Mutating a minibinder against a DUF2383 domain-containing protein

Target, a DUF2383 domain-containing protein: MDKNEALIQEVYKNTKMGGDSIIDLIDRANDPKFRSEMTSELESYRRFSEEASRRLQERGLKPTELTATAKMGAKLGMAFNTLLDTTTSHLAELMINGATMGIIDLEKKLNDGTYSCDAKNLAEDVLKFEKSTVERLGEFL

Starting binder, 64 residues in three helices: MSEEQLKELKKLGKEYNELTSKFFKEFKRKNGRLPGWSDLIEFQQNDPDMRKVFADMLDILNED

In silico complex, binder last:
């Protein structure tokens, strides 16, 4: 697999996980300002996933979906945490932790290789978005 | 869902959080960085205690 294709796949998986996590949590959020932030982040994650998917399709590839096991682990983790505490502060903490894990995966992928400007710029745009998301979510802690 | 099932799910959730917290601390100590999603998923798939927590939760959620 081309390293650029692998990076675009990582962007897809990263942003798909982020968006799906928000979908799993948003019905438990009651604060209107916090729900507005969640909606905005979900829209951004979806745009990035769609852009990554489009670029893969242009190369004759399909986006690599999360495995059933990975989806199950993420959903079970979110369910466990919302059973215990659904305060805005706790939900924000969960989202910060998820975005931080996404940042780490993407940073490591970028550091493991040399990429075309196209693929690198997409990944860096996602990093910028996720880092700003962590900052904005800090307001709700 | 019965009250007993909910009580057991809450117990499992606390175990999940304790195992995850220990994993984050140990991972950071060993690797000098926080874990990413890939690191957490690998831990969840391979750690016997976490595997049992997930298995027990699925048993409760899938009971007929």
């Amino acid at each position: 697999m081309d390293k650029n294709e692998a990076l675009i796949q990582e962007v897809y998986k990263n942003t798909k996980m982020g968006g799906d996590s928000i979908i799993d949590l948003i019905d438990r959020a009651n604060d209107p300002k916090f729900r507005s932030e969640m909606t905005s982040e979900l829209e951004s994650y979806r745009r990035f996933s769609e852009e990554a998917s489009r670029r893969l399709q242009e190369r004759g590839l399909k986006p690599t979906e999360l495995t059933a096991t990975a989806k199950m682990g993420a959903k079970l983790g979110m369910a466990f945490n919302t059973l215990l505490d659904t305060t805005t502060s706790h939900l924000a903490e969960l989202m910060i932790n998820g975005a931080t894990m996404g940042i780490i995966d993407l940073e490591k992928k970028l550091n493991d290789g040399t990429y075309s400007c196209d693929a690198k710029n997409l990944a860096e745009d996602v990093l910028k978005f996720e880092k700003s998301t962590v900052e904005r979510l800090g307001e709700f802690l | 869902m019965s009250e007993e099932q909910l009580k057991e799910l809450k117990k499992l959730g606390k175990e999940y959080n304790e195992l995850t917290s220990k994993f984050f601390k140990e991972f950071k100590r060993k690797n000098g960085r926080l874990p990413g999603w890939s690191d957490l998923i690998e831990f969840q798939q391979n750690d016997p205690d976490m595997r049992k927590v997930f298995a027990d939760m699925l048993d409760i959620l899938n009971e007929d």

The site is mostly helical. One stretch of the target offers nonpolar side chains (M72, L76, A79, F80, L83, L84) alongside G73 and G77. A second target patch sets M17 and M101 among the charged E10, K13, D105 and K108. At the start, binder Y16, F54, M57 and L58 cover the first region, while binder F24, W37 and L40 gather around target M101. Below, residues belong to the binder unless marked as the target's.

All structures and mutation effects here are computed, not measured.

With Y16->F/L40->I/Q44->L in place, the binder is predicted to underperform the starting design. Y16 originally rests against target F80 and L40 against target M101, while Q44 has no steady partner. The variant cannot be placed reliably, so contacts do not reveal which mutation is responsible.

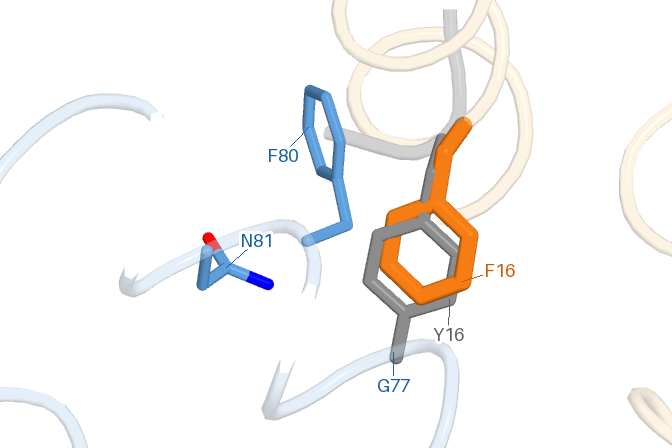
Y16->F near target G77, F80 and N81, with the old side chain gray, the new one orange and target residues blue. In every panel, a dashed line is a polar contact in that particular model; only those that persist from model to model count as bonds in the text.

S38->N, applied to the starting design, yields a tighter predicted binder, which becomes the current lead. This helix 2 position keeps its backbone hydrogen bond to target D105, and now also lies against that residue and hydrogen bonds to target E10. The longer amide probably reaches polar partners that serine cannot.

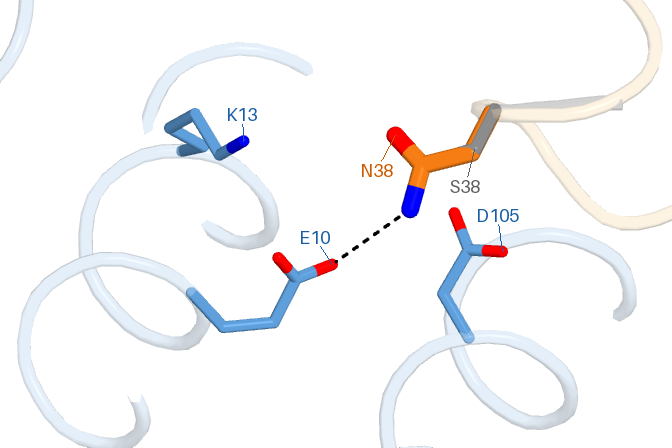
S38->N with target E10, K13 and D105.

G13->A/Q44->E/V53->A, compared with the current lead, is predicted to enhance affinity and is carried forward. In helix 1, G13 only grazes target F80, whereas A13 nestles among target F80, L83 and L84. Position 44 still brushes target G73, and A53 now brushes target F80. K10 gains contact with target L83, though I41 loses target A70. The added methyl at 13 plausibly fills a nonpolar gap and steadies the helix, but its effect is not isolated.

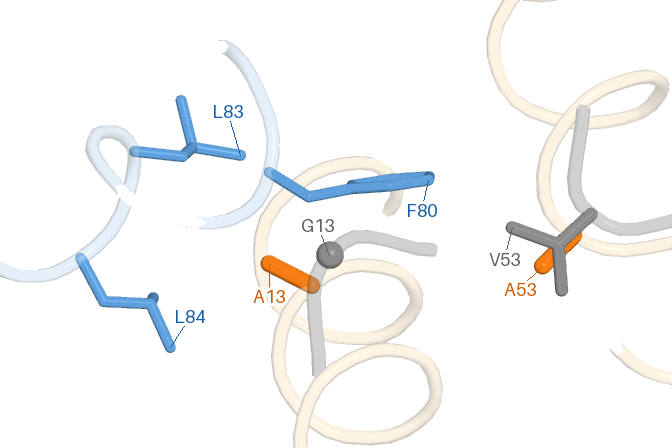
G13->A and V53->A with target F80, L83 and L84.

L9->P/N38->A/M57->V seems to hurt predicted binding and is dropped. A38 keeps the backbone bond to target D105 but lacks the side-chain hydrogen bond, which in this lead goes to target K13. The shorter V57 no longer reaches target A79, and proline may distort helix 1. Any of these could contribute.

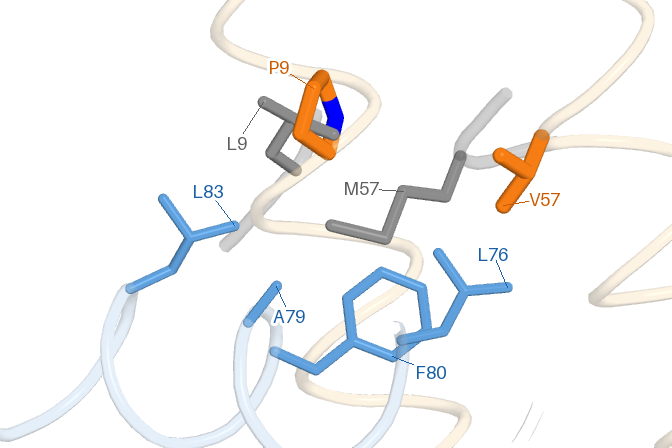
M57->V and L9->P with target L76, A79, F80 and L83.

L12->T makes modelled binding weaker, so the lead stands. Both side chains touch target F80, but A13 loses target L83 and M57 loses target A79, while Q45 gains a hydrogen bond to target T67. A smaller, more polar residue in helix 1 may support the surrounding nonpolar packing less well.

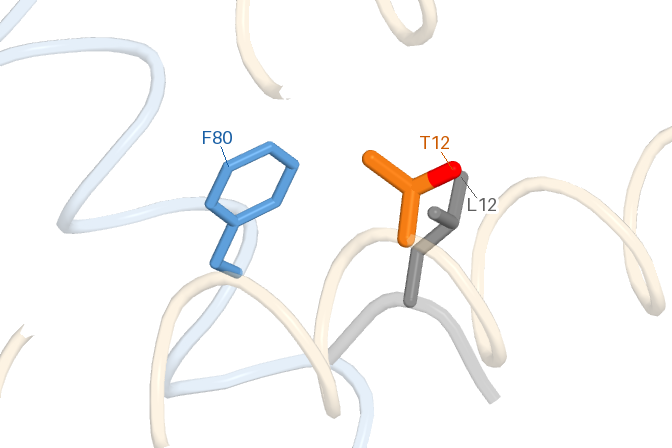
L12->T beside target F80.

With N17->I/M50->V in place, the binder is predicted to outbind the current lead by a wide margin, and both mutations are kept. The contacts do not explain so large a gain. N17 skims target N81 and L84, I17 adds only a light touch on target F80, and position 50 has no steady target contact either way. Isoleucine may suit this nonpolar edge better, or the pair may stabilize the binder's fold.

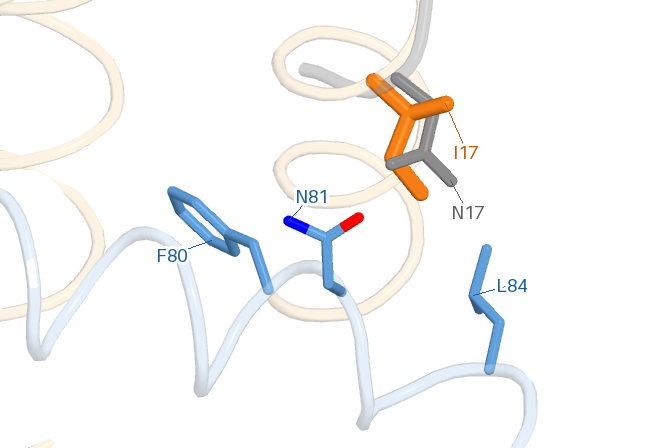
N17->I with target F80, N81 and L84.

R33->Y/F54->M, applied to this lead, yields a much looser predicted binder and is discarded. Y33 removes a positive charge beside target K108, which gains a salt bridge to D39. In helix 3, however, F54 spans target G73, L76, G77 and F80, and M54 retains only target G73. Glycines leave a flat surface on a helix, which a ring probably covers better than a flexible chain.

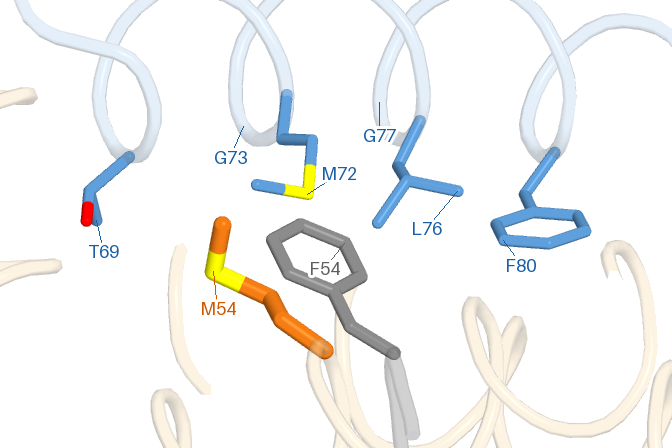
F54->M with target T69, M72, G73, L76, G77 and F80.

K14->R/F54->M is predicted to reduce affinity sharply relative to the lead, which stays. R14 meets target L84 just as lysine does. M54 holds target G73 and L76 but gives up target G77 and F80, and A53 also parts from target F80. Suspicion falls on the mutation shared with the previous variant.

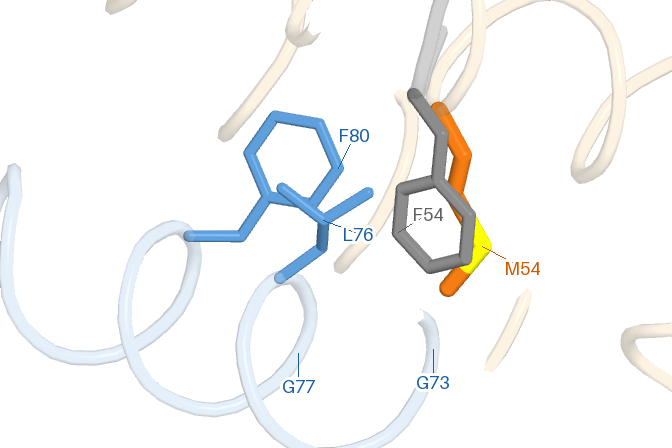
F54->M, in the variant carrying K14->R, with target G73, L76, G77 and F80.

A53->N seems to hurt predicted binding badly and is not kept. Position 53, in helix 3, still contacts target F80, but M57 loses target A79. A polar amide is probably costly to bury against that ring and may displace its neighbors.

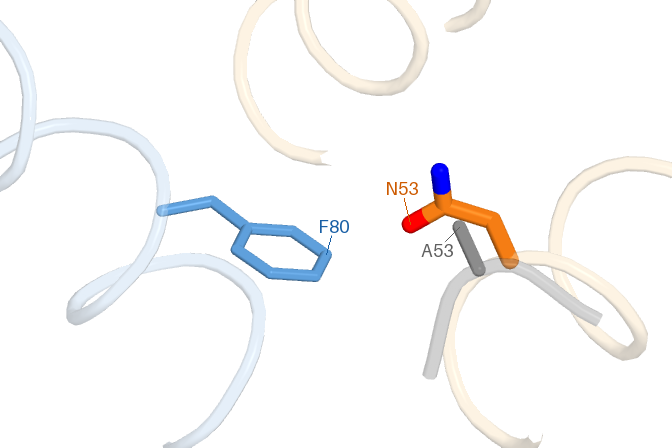
A53->N beside target F80.

R33->K/G36->N/L58->K makes computed binding far weaker, with no dependable placement, and is set aside. In the lead, loop residue G36 lies lightly against target M101, I104 and D105, and L58 contacts target L76. Asparagine might crowd the loop, and K58 would bring charge to a nonpolar contact, while K33 conserves its position's charge. The effects cannot be separated.

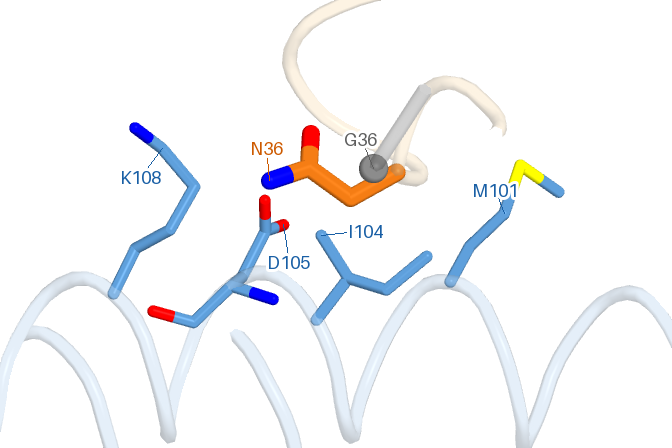
G36->N, with the variant overlaid on the earlier design's pose, near target M101, I104, D105 and K108.

With F54->M alone in place, the binder is predicted to fall far short of the current lead, so F54 stays. M54 touches target T69 and G73 but leaves target L76, G77 and F80. L58 picks up target M72, evidently without compensating. This mutation suffices for a large loss, which supports the case for a ring here.

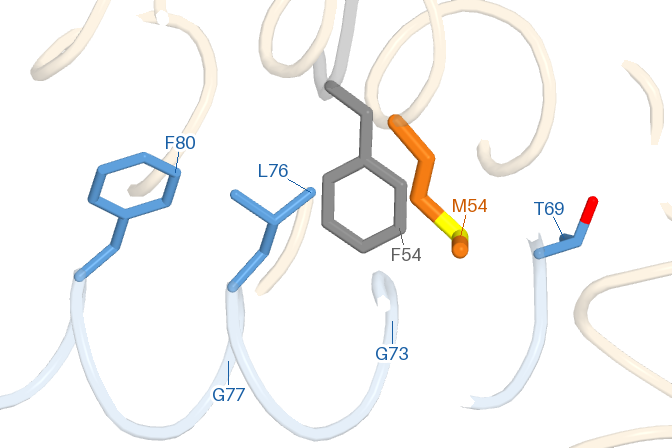
F54->M alone, with target T69, G73, L76, G77 and F80.

S2->T/F54->M, applied to the lead, yields a much looser predicted binder and is also dropped. Position 2 has no lasting target contact before or after. The binder shifts on the site, M54 keeps only target L76, and K10, L12 and A13 lose contacts in helix 1. F54->M could account for the outcome by itself.

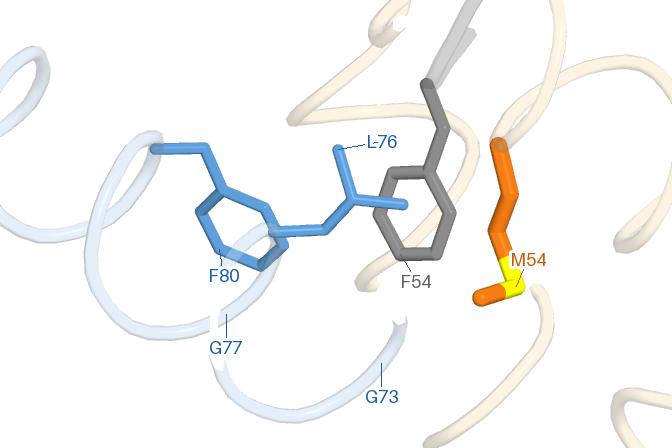
F54->M, in the variant carrying S2->T, with target G73, L76, G77 and F80.

W37->Q/M57->Y/L61->V, compared with the current lead, is predicted to enhance affinity and becomes the new lead. Q37 gives up tryptophan's packing and hydrogen bond with target G98, but retains target M17, M101 and D105 and adds a backbone-to-backbone hydrogen bond with target M101. Y57 covers target L76, A79 and F80 as methionine does, perhaps with a broader surface. Position 61 makes no steady target contact. The credit belongs to the set.

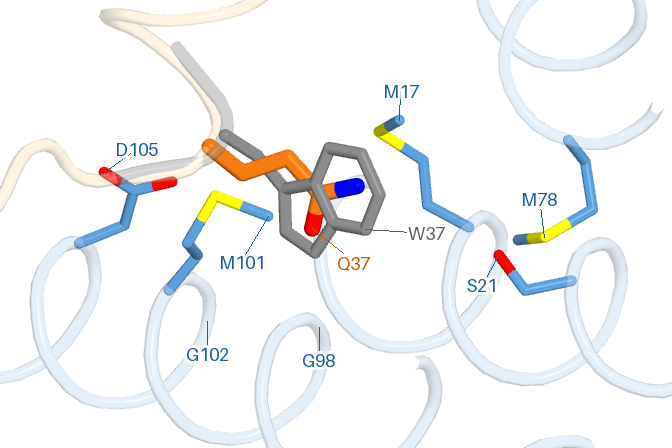
W37->Q with target M17, G98, M101 and D105 and their neighbors.

L9->H/Y16->L seems to hurt modelled binding severely, leaving the placement uncertain and the lead unchanged. L9 sits at the fringe of target F80 and L83, and Y16 lies over target G77 and F80. Losing another ring over a glycine is a plausible cause, though the more polar histidine may contribute.

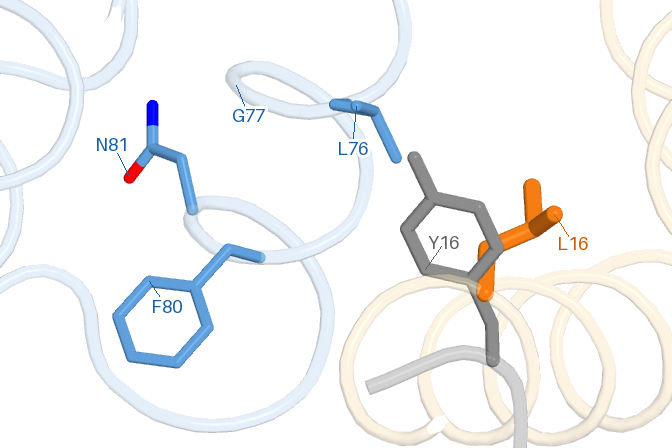
Y16->L with target L76, G77, F80 and N81.

A13->G/S21->A/Y57->M makes predicted binding far weaker and is not adopted. G13 loses target L83 and L84 and only grazes target F80, while M57 keeps target F80 without target L76 or A79. Position 21 has no steady partner. The two reversions probably thin the same nonpolar cluster from both sides.

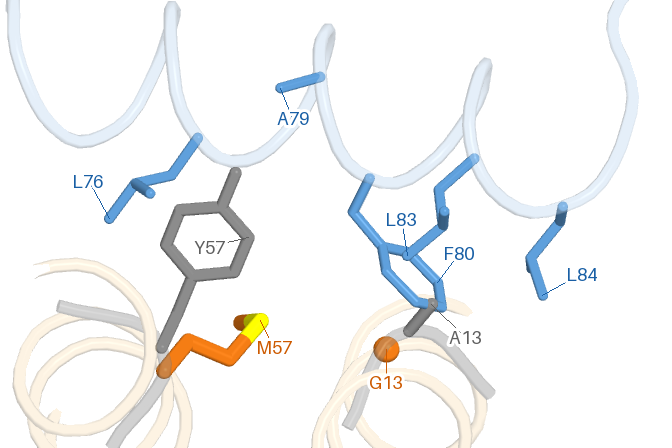
Y57->M and A13->G with target L76, A79, F80, L83 and L84.

With F54->Y in place, the binder is predicted to roughly match the current lead, which keeps F54. Tyrosine preserves the contacts with target G73, L76 and F80 and adds a hydrogen bond to the backbone of target G73. The ring appears to be what matters, and the new bond may only repay the cost of taking the hydroxyl out of water.

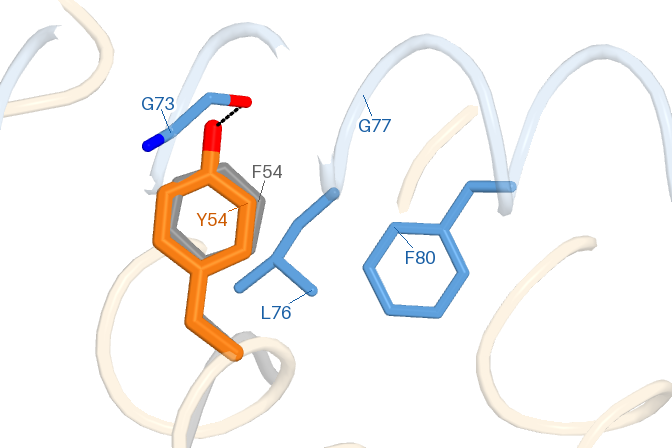
F54->Y with target G73, L76, G77 and F80.

I17->T/R33->K/P35->K, applied to the lead, yields a much looser predicted binder that cannot be positioned reliably, and it is discarded. Threonine would restore polarity near target F80 and L84. Replacing P35, which brushes target M101 and I104, may loosen the loop, while K33 keeps the charge that R33 holds near target K108. No single cause can be assigned.

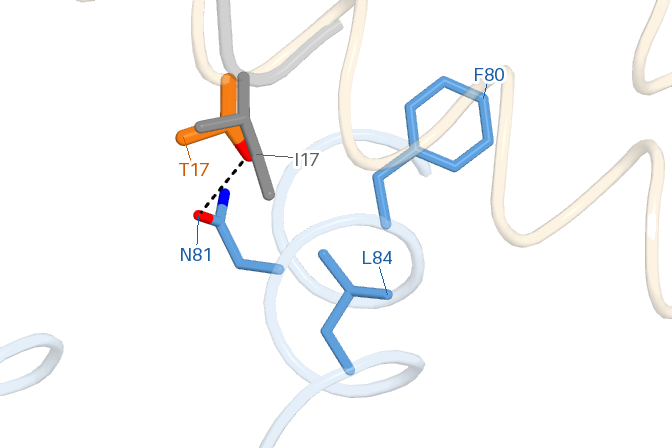
I17->T with target F80, N81 and L84.

R33->N, compared with the current lead, is predicted to roughly preserve affinity, and R33 stays. Arginine lies against target K108 despite their like charges. Asparagine hardly reaches it, and D39 forms a salt bridge there. Better electrostatics may offset the lost packing.

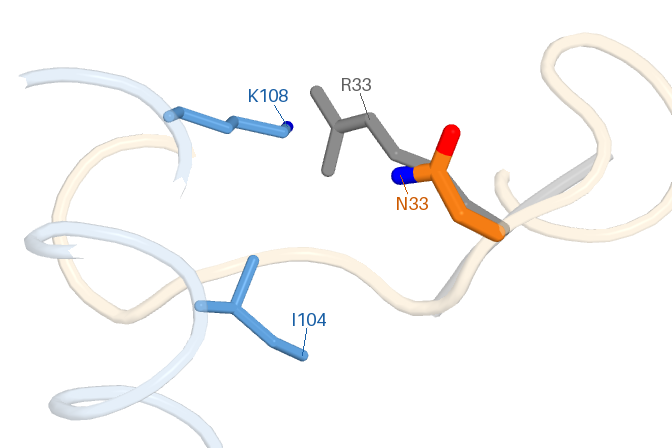
R33->N with target I104 and K108.

The best design overall carries G13->A/N17->I/W37->Q/S38->N/Q44->E/M50->V/V53->A/M57->Y/L61->V. It is predicted to bind far better than the start, with a confidently modelled interface.

Final sequence: MSEEQLKELKKLAKEYIELTSKFFKEFKRKNGRLPGQNDLIEFEQNDPDVRKAFADYLDIVNED

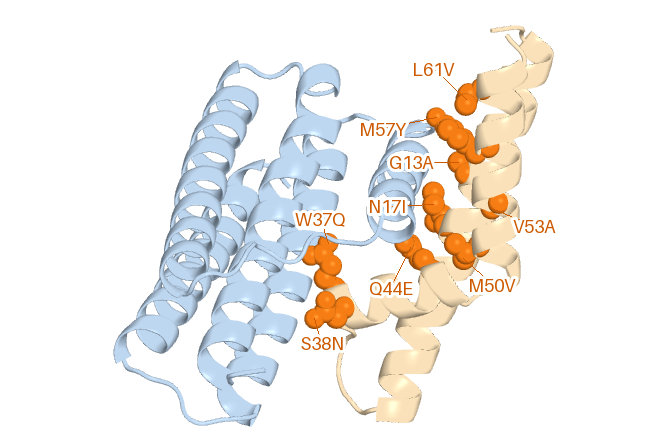
The final complex, with the target pale blue, the binder pale orange and side chains that differ from the start as orange spheres.

The predictions favor a binder that surrounds target F80 with close nonpolar packing from L12, A13 and Y16 in helix 1 and A53, F54 and Y57 in helix 3. The clearest preferences, from single mutations, are an aromatic ring at 54 over target G73 and L76, alanine over asparagine at 53, and leucine over threonine at 12. Alanine at 13, isoleucine at 17, tyrosine at 16 and 57, and leucine at 58 have support only from combined mutations.

At the second patch, the predictions favor asparagine at 38, hydrogen bonding to target E10 and K13, with backbone bonds from 37 and 38 to target D105. F24, Q37 and L40 cover target M101, so tryptophan at 37 appears dispensable, and position 33 accepts arginine or asparagine. The models argue against methionine at 54 and small polar side chains against target F80. Less certainly, they also disfavor proline or glycine at the helix 1 contacts and replacing the loop's P35 or G36.